Designing a minibinder against a Xanthomonadaceae deacetylase

The binder covers a loop-rich surface of N-acetylglucosaminylphosphatidylinositol deacetylase from Xanthomonadaceae, spanning an N-terminal loop, a patch with two tryptophans and a neighboring acidic loop. All structures and changes in binding described here come from computation, not experiment.

Target sequence: MDAVTPQRIEGQGTLEADWAGSTWLASLPITPAQDLLEGTRRLLVVSPHPDDEVLACAGLMQAALAHGVAVHVVSVTDGEACYPDQALWPPARLRDARRHELAQAVRVLGLDATHVTPLGLPDGGVSTHEAELTAHLTAQLMPADLIIAPWIGDAHPDHEATGRAALAAAGARGARALQYPVWAWHWLDPDAPAAPWPTAMRIPMDAAMRSRKREAMQAFATQTGDVEGLDCQPILPAHVTARFHRAFEVLIG

Starting binder, 64 residues: MTKRERTEEKLRWYRKTIEFKKGRHRFLAETGLASDDSLQNILNVIALLKAHAEHAIQKLEAMS

Predicted complex (target, then binder):
């Protein structure tokens, strides 16, 4: 058992206004989703908690569908431990709510239940099940797949474990892998002298894709605080979600 | 929050997170539960966090 419960990433972090002024972020290459997906038969999105796939990849998933690339989401946990001290929101209720929220969000993006595999690994415990996750991904991955998962430095232990598992599976099967930042936007500083990623790219969204992404993000009511009985700051307050309303998404690799 | 307060908040978080990751690295290295690549990844992230902590300190000094 992990002797220390991973600490929730809290506070304001780096403001979206600071990212909007970043010459480094603005200098990243623009890669249209069609070009990124050339030669790819299936996009496999690996998401630690319900919302991560939408925050980071909603535009890419829509573009894949539009270009005839198959899309599948591996939903690693149900995110059921996100509010440990909220009496009206125990893990069982959160599991059910977050499964429903994900189903609604993916429908907005043009997906349905056949596109999503929930693994039910324990929220907060992905690293202790990392071998099981790696085996699951390795068994299904094919060389023409593009697998995407969180950046292995994203600072959330479940994100890092998911990213490691995806990279290991891709290496084993000869598939292409890319990574997406989620909490990295919170803690990285655009003014810092060292760039965090040797290669990264911006994947543009058109207005319709961006609009559907915003709508899909709204499905996560428990995470944005649009529910009764939550006596704390939600996981995705406005300053956090602002980082995912850009005209592009970012992939590392 | 002010820019100073946000920078102080991030610095506290970097320091706590560095210590957490050092402990995790030590545990995994001592038990043999992680690959060499996984251990190196933890060290790389620690190095990046340390660079960010140093940058935050410099920013706070420039504000005084």

The binder uses two helices. In helix 1, R6, E9 and K10 follow the target's G11–L15 loop, while W13 and Y14 meet target W187. Helix 2 runs from target I152 across W151 and W187 to D189 and D191. Substitutions are always in the binder, and each variant is compared with the parent, the best design so far.

1. N41H, in helix 2, is computed to be neutral. Histidine rests against target I152 just as asparagine does, so the ring seems to add little. The parent stays.

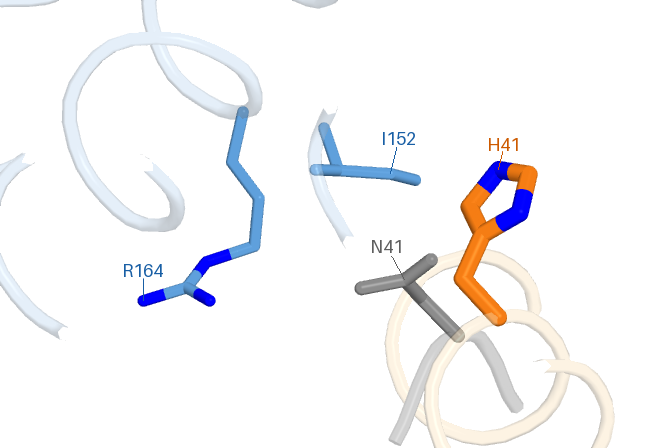
N41H beside target I152 and R164, with the old side chain gray, the new one orange and target residues blue. Here and below, any dashes link polar atoms that lie close in one sampled model; the text goes by what most predictions agree on, which may be fewer bonds.

2. R4K with R15Q, both in helix 1, outperforms the parent in silico. Neither position holds a steady target contact before or after. Elsewhere, K10 gains packing on target W187, while E9 loses its packing on target G11 and K59 its salt bridge to target D191. The contacts offer no clear explanation, and both substitutions are carried forward.

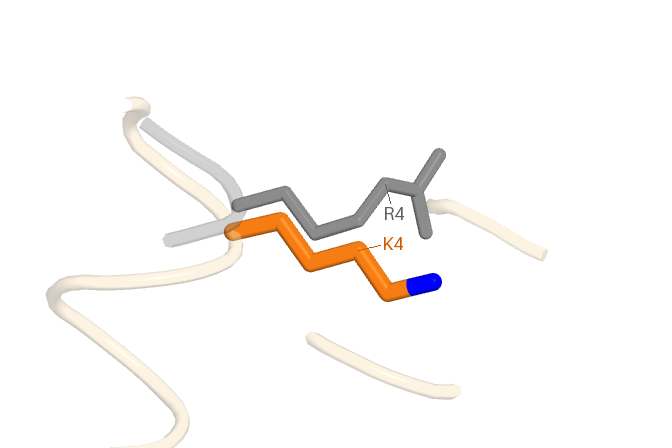
R4K, with no target residue near enough to draw.

3. K16E in helix 1 with S38L in helix 2 is computed to be unfavorable. Position 16 loses a glancing contact with target A3, and L38 packs against target R164, which serine only grazes. Leucine may be a poor partner for that charged group, but either substitution could be responsible. Neither is kept.

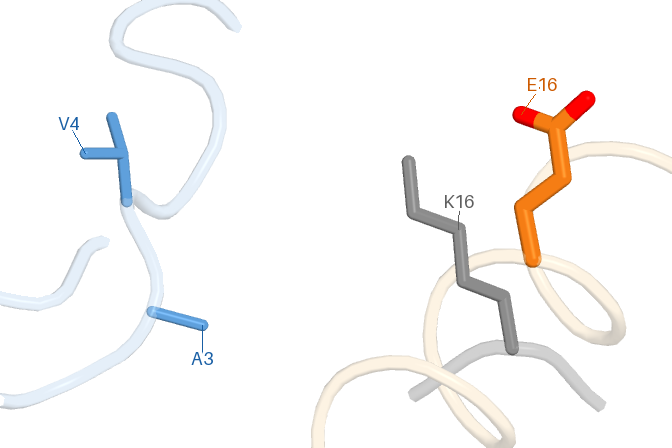
K16E with target A3 and V4.

4. K10E, in helix 1, underperforms by a wide margin in silico and is dropped. The parent's lysine hydrogen-bonds to target T14 and lies against target W187, whereas the variant cannot be placed with confidence. A likely reason is that glutamate brings negative charge near target D189.

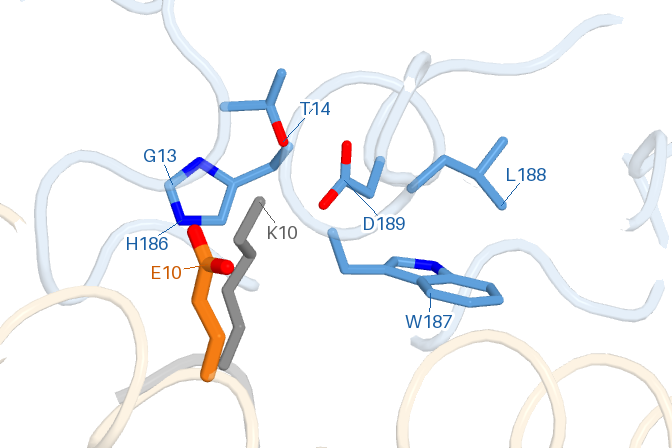
K10E laid onto the parent's pose, with target G13, T14 and H186–D189.

5. R6L in helix 1 with L49M in helix 2 is computed to be strongly unfavorable. In the parent, R6 packs against target Q12 and L15, while L49 has no steady contact. The variant has no reliable pose from which to separate the two effects, and it is discarded.

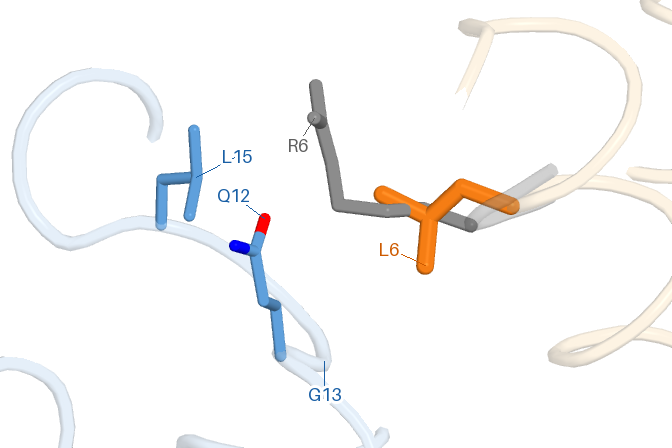
R6L laid onto the parent's pose, with target Q12, G13 and L15.

6. Pairing R6L with K16H, also in helix 1, underperforms badly in silico. The binder adopts a different pose: L6 only brushes target R8, and H16 sits against target I152 and R164. Two poor results with R6L suggest that arginine's long, polar side chain suits the loop around target Q12, although the substitution is never tested alone. The parent stays.

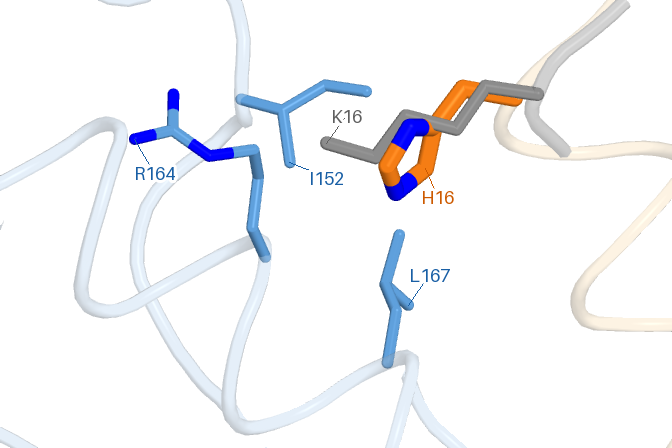
K16H with target I152, R164 and L167, the old binder laid onto the new pose.

7. K3E, early in helix 1, is computed to be favorable and gives the new parent. Neither side chain contacts the target steadily. However, R6 gains a hydrogen bond to target Q12, K10 packs on target G13, and L48 on target L188. The effect is presumably indirect, perhaps because glutamate stabilizes the positively polarized start of a helix.

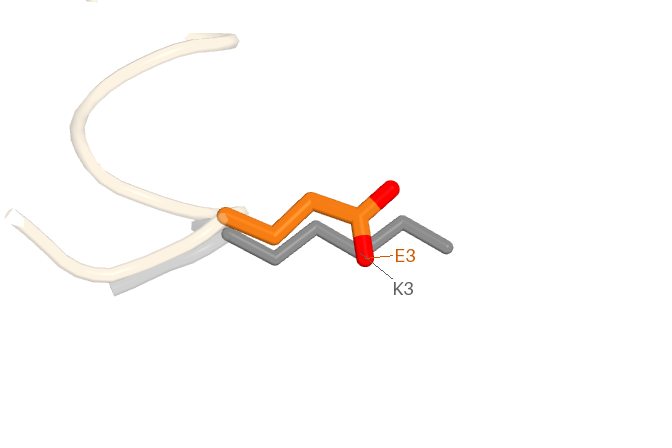
K3E, with no target residue within drawing range.

8. T17L, in helix 1, underperforms in silico and is not kept. Leucine reaches target A155, where threonine has no steady contact. The added packing does not explain the loss, though the larger side chain may crowd the interface.

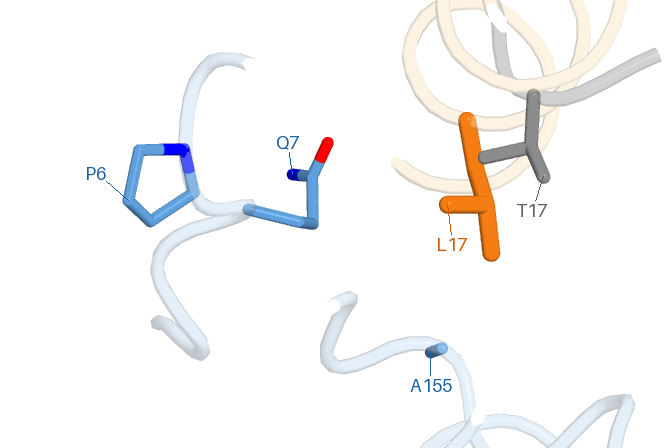
T17L with target P6, Q7 and A155.

9. K10H in helix 1 with H55L in helix 2 is computed to be highly unfavorable. The pose changes, and neither new residue holds on to the target. Gone are the lysine's packing on target G13 and W187, its hydrogen bond to target T14 and its salt bridge to target D189, along with H55's packing on target D191–P193. Histidine at 10 is probably too short and too weakly charged, but H55L may contribute. Both are dropped.

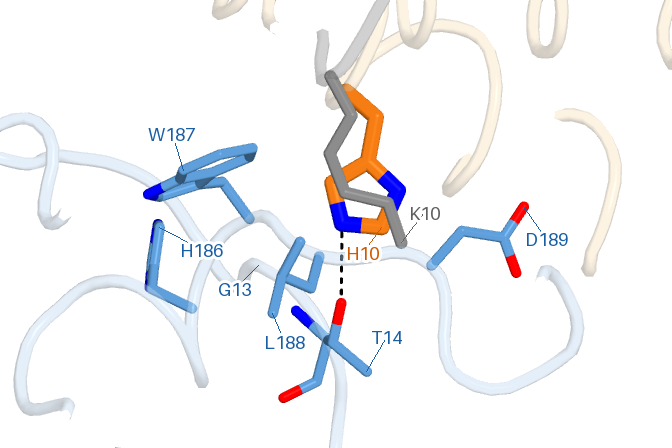
K10H with target G13, T14 and H186–D189.

10. W13L in helix 1 with L48Y in helix 2 underperforms severely in silico and is set aside. In the parent, W13 packs against target A155 and W187, and L48 against target W151, L188 and P196. The variant yields no dependable pose. Shrinking one packing residue or enlarging the other could each spoil the fit.

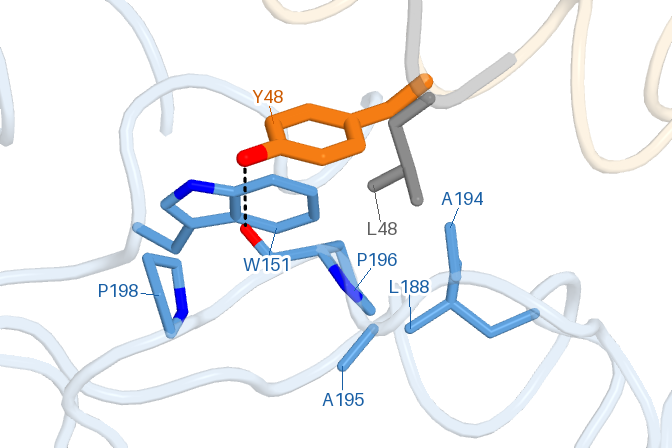
L48Y with target W151, L188, A194–P196 and P198.

11. L48F alone is computed to be very unfavorable. Phenylalanine touches the same target residues as leucine, but hydrogen bonds from R6 to target Q12 and from H52 to the target D189 backbone disappear. New ones from K21 to target A155 and R24 to target S127 evidently do not compensate. Together with L48Y, this suggests that an aromatic ring fits this hydrophobic site poorly. Leucine stays.

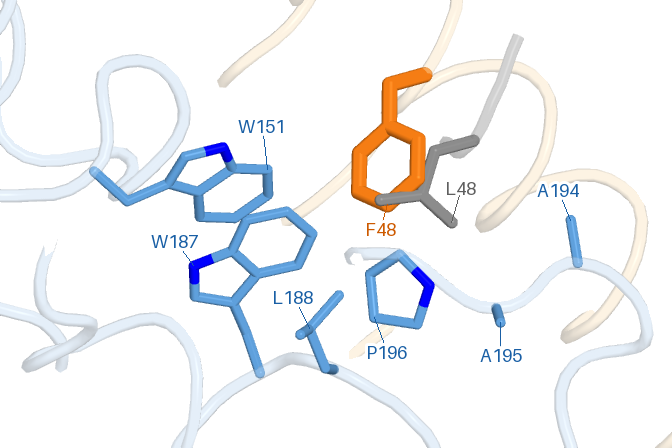
L48F with target W151, W187, L188 and A194–P196.

12. K10M with F20R, both in helix 1, greatly underperforms the parent in silico and is discarded. No pose can be assigned confidently. Methionine approximates lysine's length but cannot form its salt bridge to target D189, which fits the other results at position 10. F20R also replaces a ring that packs on target M1, so the cause remains uncertain.

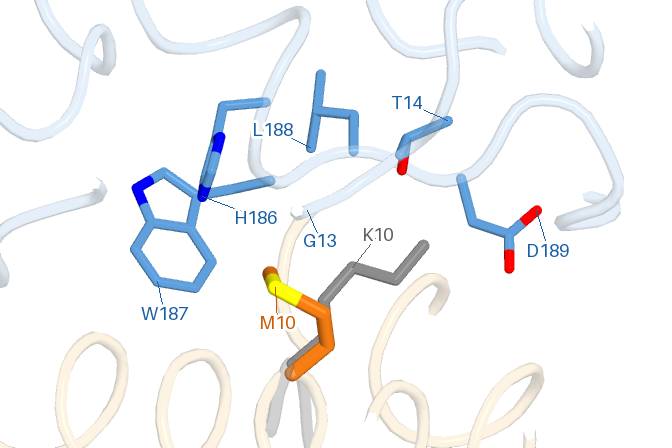
K10M laid onto the parent's pose, with target G13, T14 and H186–D189.

13. R24E, in helix 1, is computed to be favorable and is carried forward. Arginine lies near the like-charged target R164, but glutamate, in a shifted pose, lies near the like-charged target E160, so charge relief is an incomplete explanation. The gain may come from the shift itself: K16 forms a salt bridge to target E10, and L28 and L33 pack on target S127 and T128. In exchange, R6 loses its hydrogen bond to target Q12, K10 its packing on target W187, and W13 its packing on target A155.

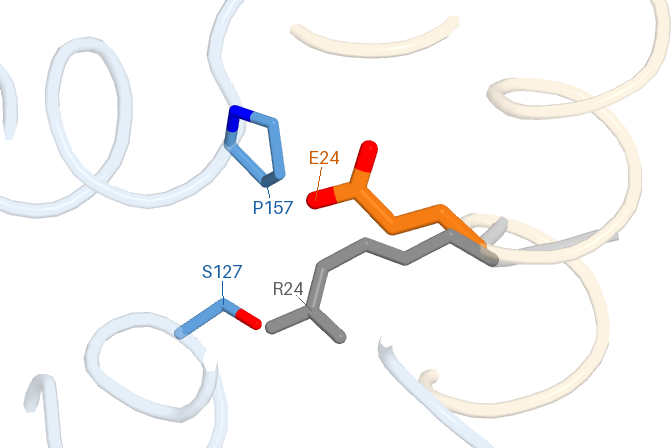
R24E with target S127 and P157, the old binder laid onto the new pose.

14. H55F, late in helix 2, performs on a par with the parent in silico. Both rings lie against target D189 and D191–P193, suggesting that packing matters more here than histidine's polarity. H55 is retained.

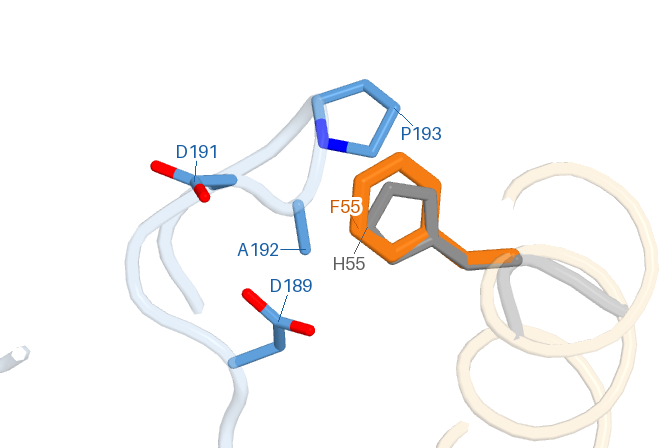
H55F with target D189, D191, A192 and P193.

15. For E9Q, in helix 1, the computed effect is negligible. Glutamine preserves the packing on target G11 and the hydrogen bond to the target Q12 backbone, so the charge appears dispensable. The parent is unchanged.

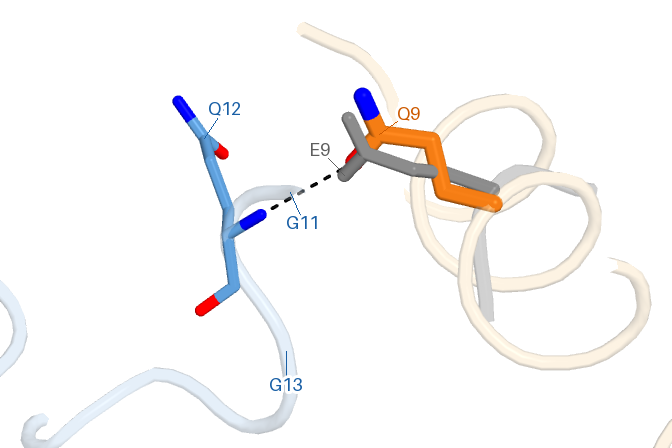
E9Q with target G11, Q12 and G13.

16. F20M with F27L, both in helix 1, roughly matches the parent in silico. Position 20 trades target T5 and P157 for target Q7. Position 27 loses a faint contact with target T128, which L28 now packs against. This edge seems adaptable, but neither substitution is adopted.

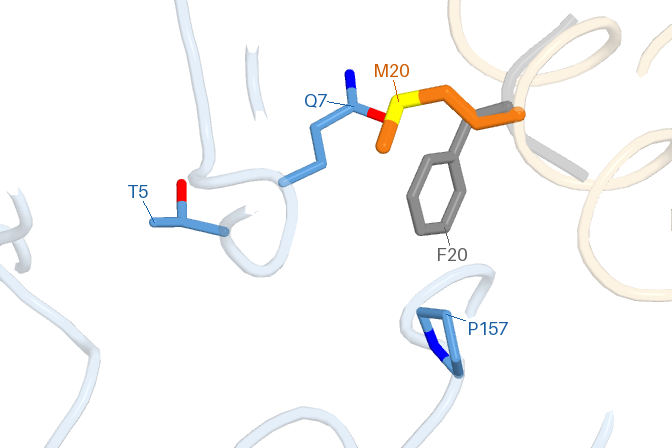
F20M with target T5, Q7 and P157.

17. W13H, in helix 1, is computed to be unfavorable and is not kept. Histidine still meets target W187, but the pose shifts. Some contacts return, including R6's hydrogen bond to target Q12, while E9's bond to that residue's backbone and K16's salt bridge to target E10 are lost. The larger indole probably holds helix 1 in place better.

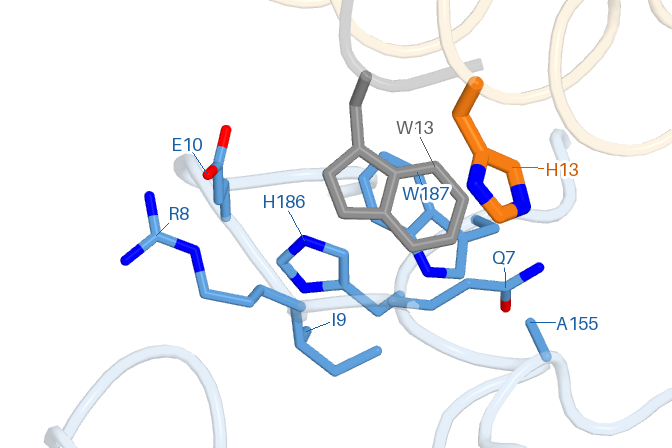
W13H with target Q7–E10, A155, H186 and W187.

The best design is variant 13, which carries K3E, R4K, R15Q and R24E. It far outperforms the starting binder in silico, and its interface is predicted with confidence.

Final sequence: MTEKERTEEKLRWYQKTIEFKKGEHRFLAETGLASDDSLQNILNVIALLKAHAEHAIQKLEAMS

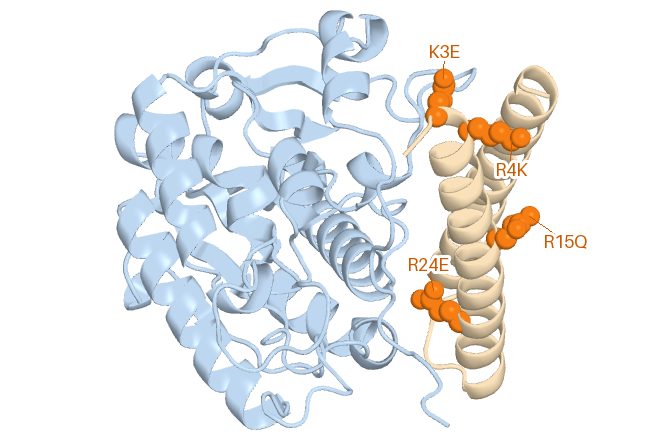
The final complex, with the target pale blue, the binder pale orange and side chains that differ from the start as orange spheres.

The predictions favor a binder built around target W187, which W13, Y14, L48, L49 and H52 all contact in the final model. The clearest preferences are lysine at 10, linking target T14 and D189, leucine at 48 against target W151 and P196, and tryptophan at 13. Arginine at 6 is supported less directly. Polar S38 and N41 hydrogen-bond to target R164, while K16, K21 and K59 pair with target E10, E160 and D189, respectively.

Position 9 accepts glutamate or glutamine, 41 asparagine or histidine, and 55 histidine or phenylalanine. The predictions disfavor an acid at 10, an aromatic ring at 48, histidine at 13 and leucine at 17. They favor leaving the central packing intact and reducing positive charge at peripheral positions of helix 1, such as 3 and 24, though not at those that pair with the target's acids.